# Fitting a minibinder to an amidohydrolase surface

How does a helix grip a surface that mixes greasy side chains, glycines with no side chain at all, and scattered polar groups? It must cover the nonpolar patches without crowding them or leaving polar atoms unpartnered. That is the problem posed by this site on an amidohydrolase family protein from Pseudomonadota, and a 93-residue minibinder takes it on. All structures and binding outcomes here come from computation, not from measurement.

Target sequence, possibly one domain of the protein: RAMVPGFVDSHGHVVFGGLQALSANLLPPPDGGVSDIASLQASLKKWTEDNAETVDKVKMIIGFGYDNAQLAELRHPTREELDAVSTELPILIVHQSGHLGVVNSKALELAGVTADTKDPSGGVIRHDENGEPNGVLEEYAFFTALGKMLGDLGEEGMHAFAR

Starting binder: SAERFMEYILQMMESFAESALENVDYRDEREREEAYREVDMFFMIMYTMFESRLEKERENMSEEEREELRRRFAEEARRIYREFEEAMRRGAQ

A model of the two together, with the target as the first chain:
Amino acid sequence: RAMVPGFVDSHGHVVFGGLQALSANLLPPPDGGVSDIASLQASLKKWTEDNAETVDKVKMIIGFGYDNAQLAELRHPTREELDAVSTELPILIVHQSGHLGVVNSKALELAGVTADTKDPSGGVIRHDENGEPNGVLEEYAFFTALGKMLGDLGEEGMHAFAR
Amino acid sequence: SAERFMEYILQMMESFAESALENVDYRDEREREEAYREVDMFFMIMYTMFESRLEKERENMSEEEREELRRRFAEEARRIYREFEEAMRRGAQ
């Protein structure tokens, strides 16, 4: 049975074992290949292609381990940059810290997050210059979005996740 | 089924709590505090996952059936968390 590695590992990073099995590796070199937004997008697309059967079961794209401080752009990816990977499937990527992440437009829709949505207690919904959610969700906002997205798993997807 | 979904969630919560207990250095207060934070976070994600699934089941389950499942989930989640807390306390002694 799949064990979810706890946040208490020697590196202090959030690593969900079951979620990793369903996720693209977005770590920076040398443990992964993501060094900029373009390589992050390429990694998500490649994982999706290489794992088409899994994606068909779970109906979502998940990535783990990006670090905004190690991207050439020195910022988080945006909702629009993830939409460039797919507008049809919800996308969620987990920051290497585990306490925030970025979602595309479809994932925001599923989470019920709009420009009018207030930050939950203990969380932040980041916004662009036009007041629209920019895709970056922190703490409680991120955890809630992740939980809602995983709640849409079907039986096959849940079996794969729980493994 | 919604009941099977609940069982998977509870299994993951128990496994995560067990993993946290196996990996913590009980002599290190910071590691113990981090373990509590991580288990709390994981449980919140799992609770949200469960509630989101129950909402989808409105067309397949009565409100009474959903409330019963919610009550069962909460009872089991509390039991798992209490066992985690007790084990953490014993390890710190």

At the outset, the binder's first helix sets Phe5, Tyr8 and Met12 around target Met158, while its second runs along the target from Tyr140 to Asp152. Each design mutates one binder residue and is compared with the template, meaning the best design so far.

## Design 1: p.Glu38Gln

Does p.Glu38Gln help or harm predicted binding?

Result: It harms predicted binding, and the template stays.

Glu38, in the binder's second helix, only grazes target Gly6. Glutamine keeps the length and removes the negative charge, and the variant cannot be placed on the target with confidence. The charge may matter, but so faint a contact does not explain the loss.

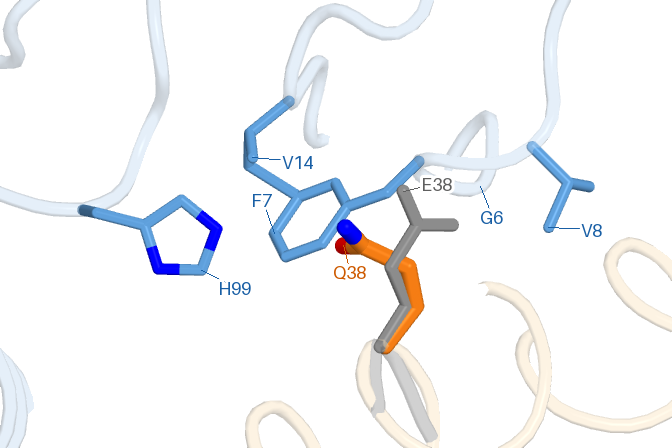
p.Glu38Gln is overlaid on the template's pose near target Gly6, Phe7 and His99, with the old side chain gray, the new one orange and target residues blue. Each close-up shows one of several predicted models, with close polar atoms joined by dashes; the discussion ignores those that don't recur across predictions.

## Design 2: p.Met49Phe

Is p.Met49Phe expected to reduce binding to the target?

Result: Yes, it reduces predicted binding and is dropped.

Met49, also in the second helix, rests against target Gly147, Leu150 and Met158. With phenylalanine, no reliable binding arrangement emerges. Glycine leaves the target's backbone exposed to a close approach, and a rigid ring may hold the helices apart where flexible methionine can bend aside.

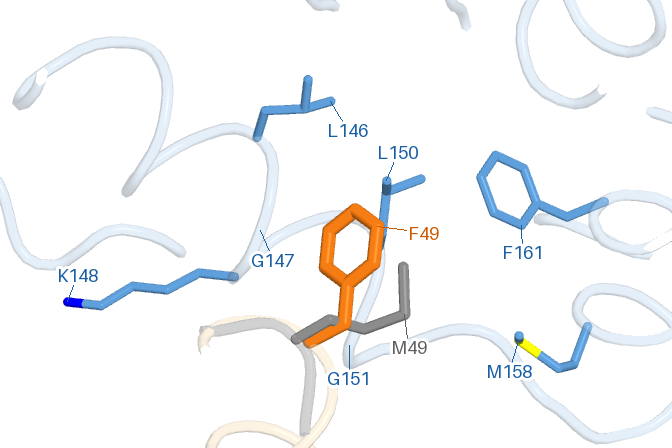
p.Met49Phe is overlaid on the template's pose beside target Gly147, Leu150 and Met158.

## Design 3: p.Glu38Asp

Is modelled binding gained or reduced with p.Glu38Asp?

Result: Neither; the prediction is about the same, so the template stays.

Aspartate is one carbon shorter and gives up the faint touch on target Gly6, finding no lasting partner. It does keep the negative charge. Set beside glutamine, this suggests that charge counts for more than reach here.

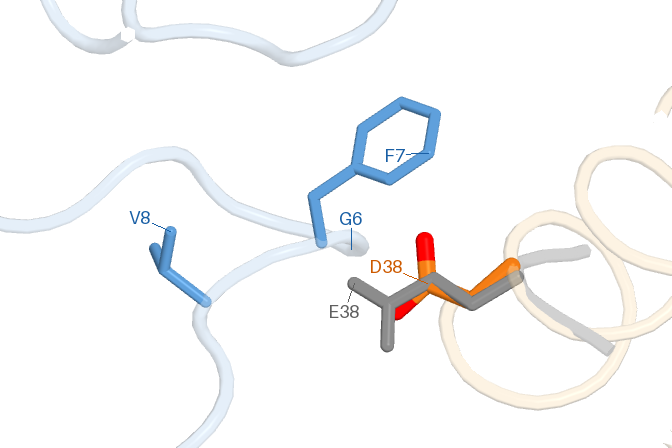
p.Glu38Asp is shown with target Gly6, Phe7 and Val8.

## Design 4: p.Arg53Asn

Will p.Arg53Asn help or harm binding in the model?

Result: It helps predicted binding, and this design becomes the template.

Arg53, farther along the second helix, brushes target Gly151 and Leu153, whereas asparagine brushes only Gly151. The binder shifts, and its Phe5 gains packing against target Gly154. A short, neutral side chain may let the binder settle better over this glycine-rich stretch than a long, charged one does.

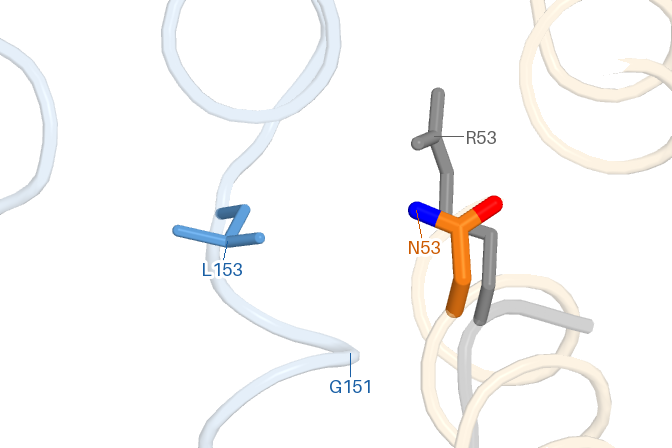
p.Arg53Asn is shown with target Gly151 and Leu153.

## Design 5: p.Met49Ala

Does p.Met49Ala reduce predicted binding?

Result: No, it increases predicted binding and joins Asn53 in the template.

Alanine keeps methionine's contacts with target Gly147 and Leu150 but no longer reaches Met158. The binder moves again, and its Phe16 stops packing against target Val15. Despite those losses, the likely lesson is fit: phenylalanine fares worse than methionine and alanine fares better, as expected where a helix lies close against a glycine.

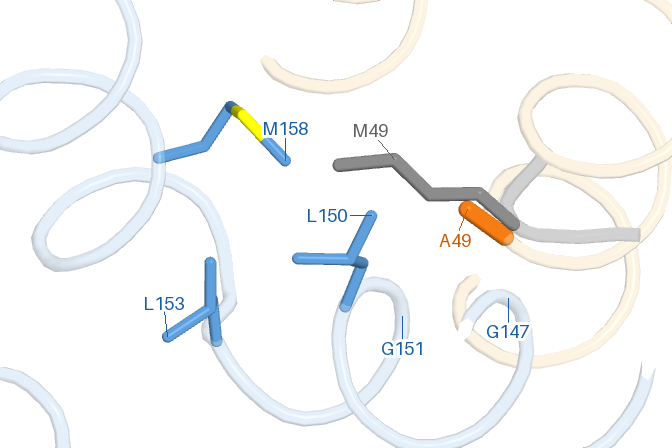
p.Met49Ala is shown with target Gly147, Leu150 and Met158.

## Design 6: p.Met44Tyr

Is predicted binding gained or reduced with p.Met44Tyr?

Result: Gained, by a large predicted margin. The template now carries Tyr44, Ala49 and Asn53.

Met44, in the second helix, lies against the rings of target Tyr140 and Phe143. Tyrosine keeps both contacts and adds packing and a hydrogen bond with target Thr144. Elsewhere, binder Glu38 now packs against target Phe7. A ring bearing a hydroxyl plausibly suits this aromatic patch with its polar edge, although no design separates the ring's contribution from the hydroxyl's.

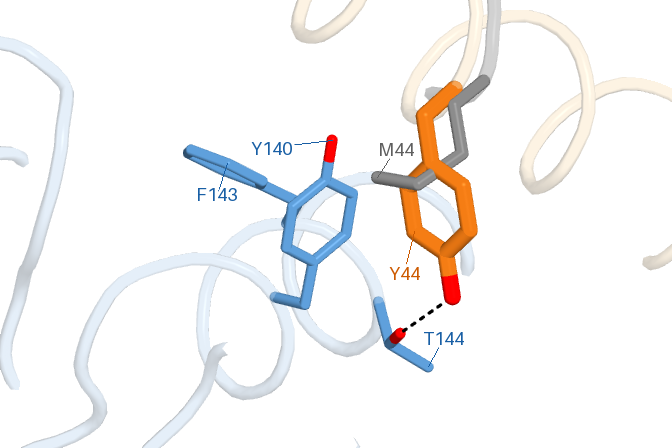
p.Met44Tyr is shown with target Tyr140, Phe143 and Thr144.

## Design 7: p.Ser19Ala

Does p.Ser19Ala help or harm modelled binding?

Result: Neither, really. The prediction barely moves, and Ser19 stays.

Ser19, in the first helix, has no consistent target partner. The less polar alanine packs against target His11, but two other packing contacts lapse: binder Glu38 with target Phe7, and binder Lys56 with target Asp152. These changes may cancel, or each may count for little.

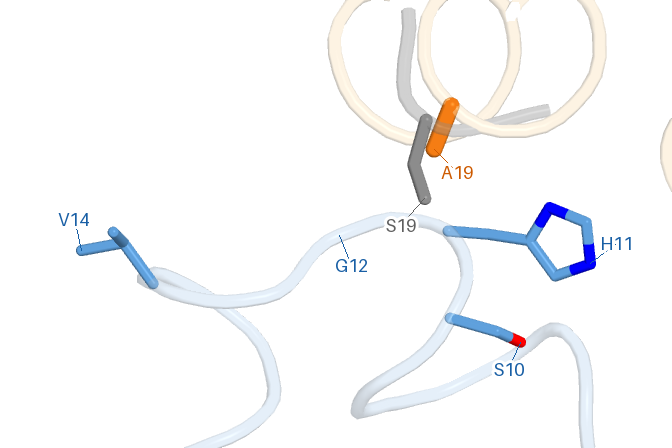
p.Ser19Ala is shown with target Ser10, His11 and Val14.

## Design 8: p.Glu38Asp

On the current template, is p.Glu38Asp predicted to reduce binding?

Result: No, predicted binding holds. With no clear gain, Glu38 stays.

Glutamate now packs against target Phe7 and hydrogen-bonds to target His99. The shorter aspartate merely skims target His11, Gly12 and His99. The binder shifts, and its Met12 loses target Phe161. Glutamate's particular contacts thus appear dispensable, at least while the position stays acidic.

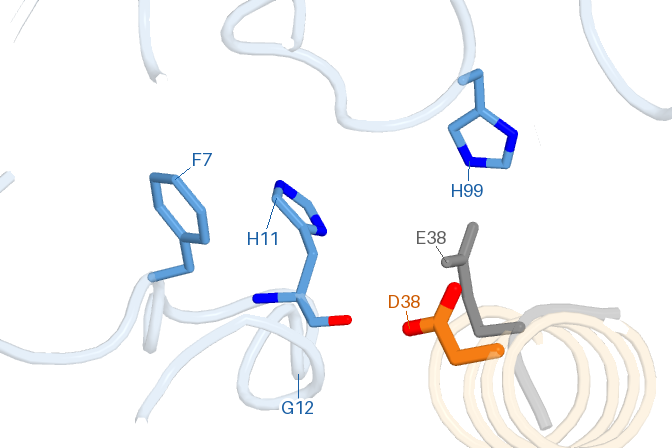
p.Glu38Asp is shown with target Phe7, His11, Gly12 and His99.

## Design 9: p.Ser15Asn

Is binding expected to be gained or reduced with p.Ser15Asn?

Result: Neither; predicted binding is essentially unchanged, and the template stands.

At this first-helix position, neither serine nor asparagine holds a contact with the target, so the new amide has little to offer. Binder Glu38 again stops packing against target Phe7, without evident cost.

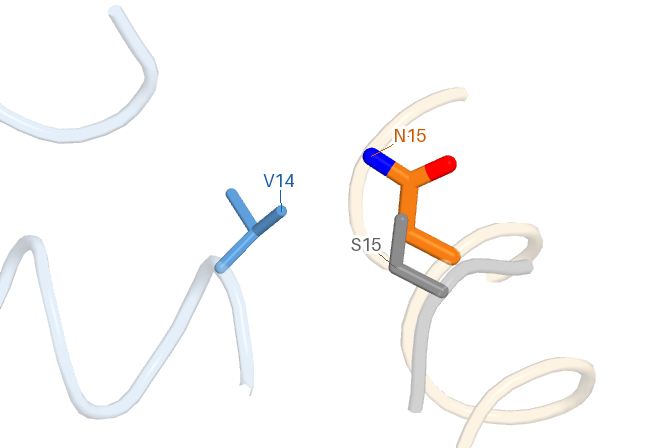
p.Ser15Asn is shown with target Val14.

## Design 10: p.Ser1Ala

Would p.Ser1Ala help or harm predicted binding?

Result: Neither, really. The designs are predicted to bind about equally, and Ser1 stays.

Ser1, in the loop at the binder's N-terminus, hydrogen-bonds through its backbone to target Glu155. Alanine leaves only a glancing contact. A bond at a chain end, probably mobile and exposed to water, may be worth little.

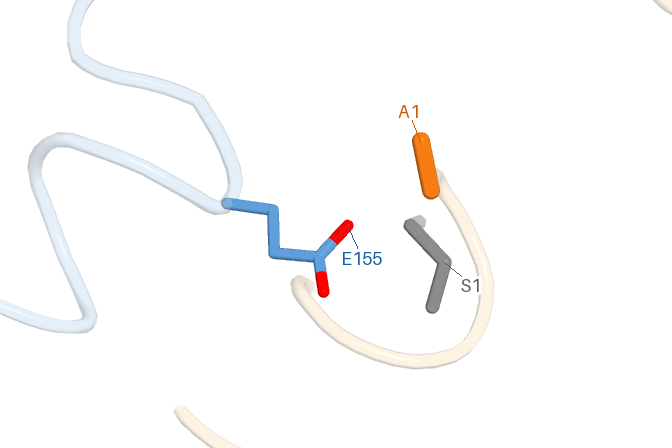
p.Ser1Ala is shown with target Glu155.

## Design 11: p.Phe16Arg

Does p.Phe16Arg reduce binding in the model?

Result: No, predicted binding holds, and the template is unchanged.

Binder Phe16, in the first helix, now only brushes target Val15. Arginine packs against target Val14, presumably using its long carbon chain, while binder Glu38 loses its packing on target Phe7. Tolerance of a charge in place of a ring suggests a position on the rim of the interface.

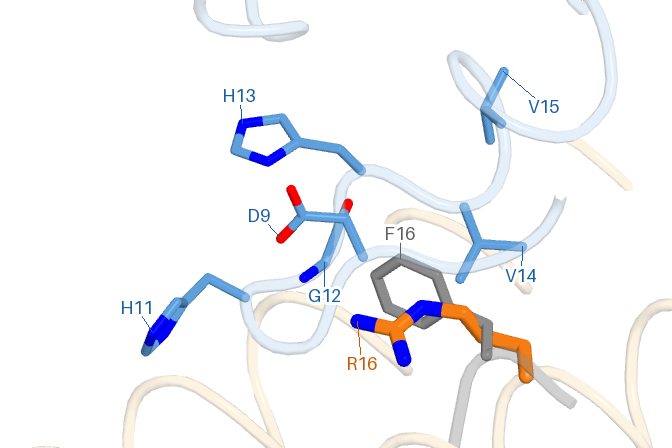
p.Phe16Arg is shown with target His11, Val14 and Val15.

## Design 12: p.Ile45Leu

Is modelled binding gained or reduced with p.Ile45Leu?

Result: Reduced, in the prediction, so Ile45 stays.

At this second-helix position, both isomers pack against target Phe143 and Leu146, so the differences show up elsewhere. Binder Phe16 gains target His11, binder Met41 gains target Tyr140, and binder Ser52 hydrogen-bonds to the backbone of target Lys148. However, binder Met12 loses target Phe161, and binder Ala49 loses target Leu150. Leucine branches farther from the backbone, which may unsettle hydrophobic packing that the new contacts cannot replace.

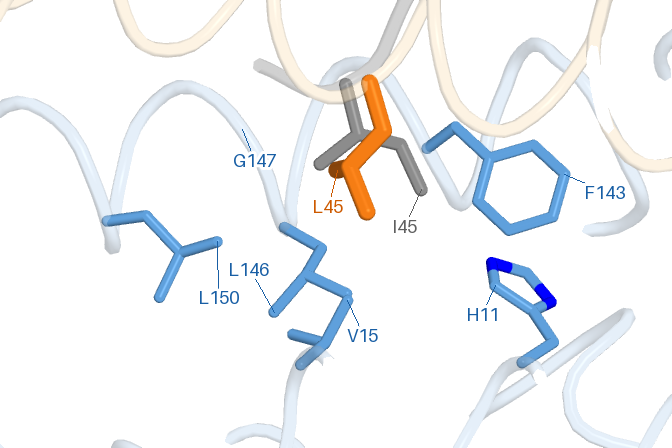
p.Ile45Leu is shown with target Phe143, Leu146 and Leu150.

## Design 13: p.Phe16Asn

Is p.Phe16Asn expected to help or harm binding?

Result: Neither, really. Predicted binding is similar, and the mutation is not kept.

Small, polar asparagine gives up phenylalanine's light touch on target Val15 and finds no regular partner. The binder shifts, and its Glu38 no longer packs against target Phe7. With arginine also tolerated, position 16 seems to contribute little.

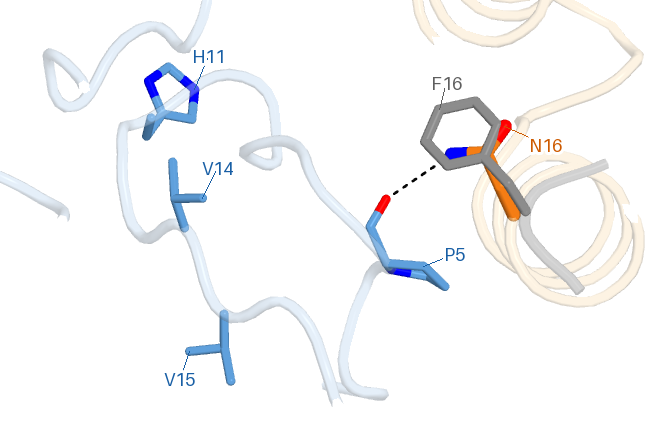
p.Phe16Asn is shown with target His11, Val14 and Val15.

## Design 14: p.Ile45Trp

Is p.Ile45Trp predicted to reduce binding?

Result: Yes, it greatly reduces predicted binding, and the template keeps Ile45.

Isoleucine sits against target Phe143 and Leu146. Tryptophan keeps Leu146 and reaches the target's Phe16, Leu19 and Leu150, but loses Phe143. Binder Tyr44 also stops packing against target Thr144. The bulky double ring probably disturbs the fit of its neighbor. Taken with leucine, this suggests that position 45 needs a particular shape as well as a nonpolar side chain.

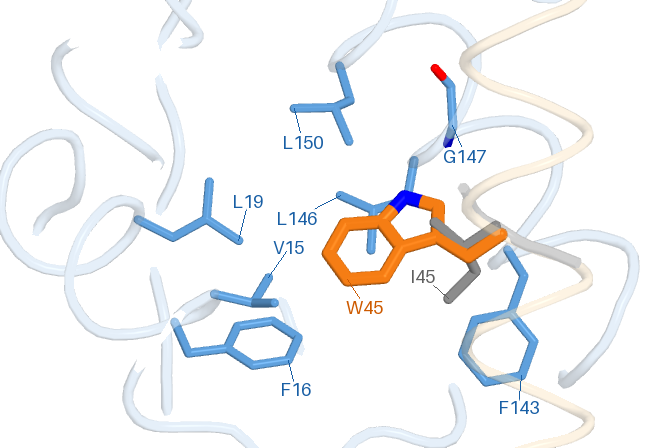
p.Ile45Trp is shown with target Phe16, Leu19, Phe143, Leu146 and Leu150.

## Design 15: p.Ser1Arg

Is predicted binding gained or reduced with p.Ser1Arg?

Result: Neither; the prediction stays about level, and Ser1 remains.

Arginine could in principle pair with target Glu155, but it only grazes that residue, and serine's backbone hydrogen bond is lost. Binder Glu38 picks up packing against target His11. As with alanine, the chain end seems too loosely held to matter.

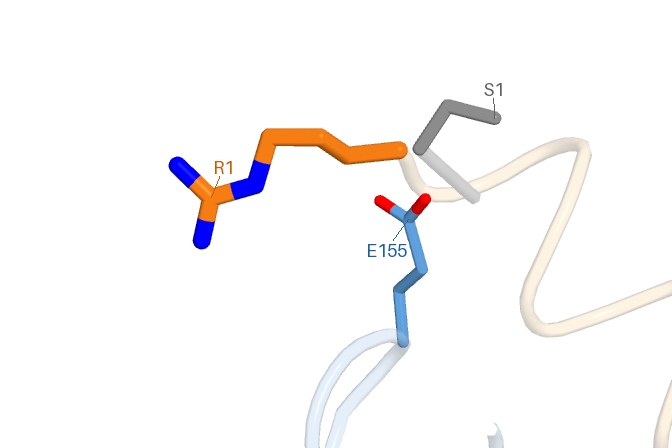
p.Ser1Arg is shown with target Glu155.

## What this target wants from a binder

The best design is Design 6, which combines p.Arg53Asn, p.Met49Ala and p.Met44Tyr. It is predicted to bind far better than the starting binder, and its interface is modelled with confidence.

Final binder: SAERFMEYILQMMESFAESALENVDYRDEREREEAYREVDMFFYIMYTAFESNLEKERENMSEEEREELRRRFAEEARRIYREFEEAMRRGAQ

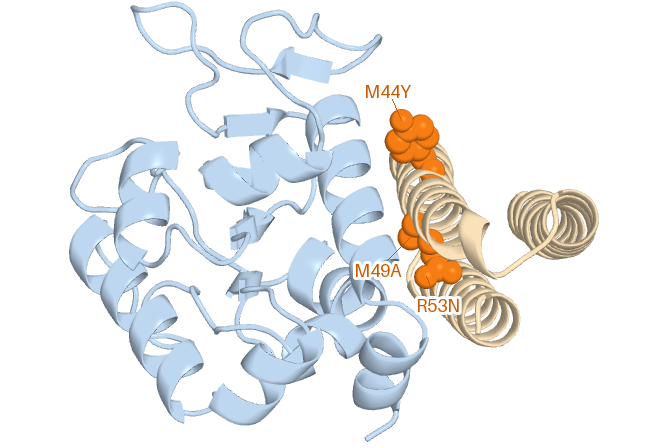
The final complex shows the target in pale blue and the binder in pale orange, with side chains that differ from the start as orange spheres.

The predictions favor a closely fitted second helix. Binder position 44 does best with tyrosine, which covers target Tyr140 and Phe143 and hydrogen-bonds to Thr144. Position 45 prefers isoleucine against target Phe143 and Leu146. Position 49 favors small alanine opposite target Gly147 and Leu150. Position 53 favors short, polar asparagine, which in the final model hydrogen-bonds to the backbone of target Gly151.

Binder Phe5, Tyr8 and Met12 supply a nonpolar cover for target Met158, and binder Lys56 forms a salt bridge with target Asp152. None of these is mutated, so their importance is inferred from contacts alone. Binder positions 1, 15, 16 and 19 tolerate the substitutions tried, and position 38 accepts either acidic residue.

The predictions argue against phenylalanine at binder position 49, leucine and especially tryptophan at 45, and glutamine at 38. On this surface they favor side chains shaped to the available space over those that simply touch more of the target.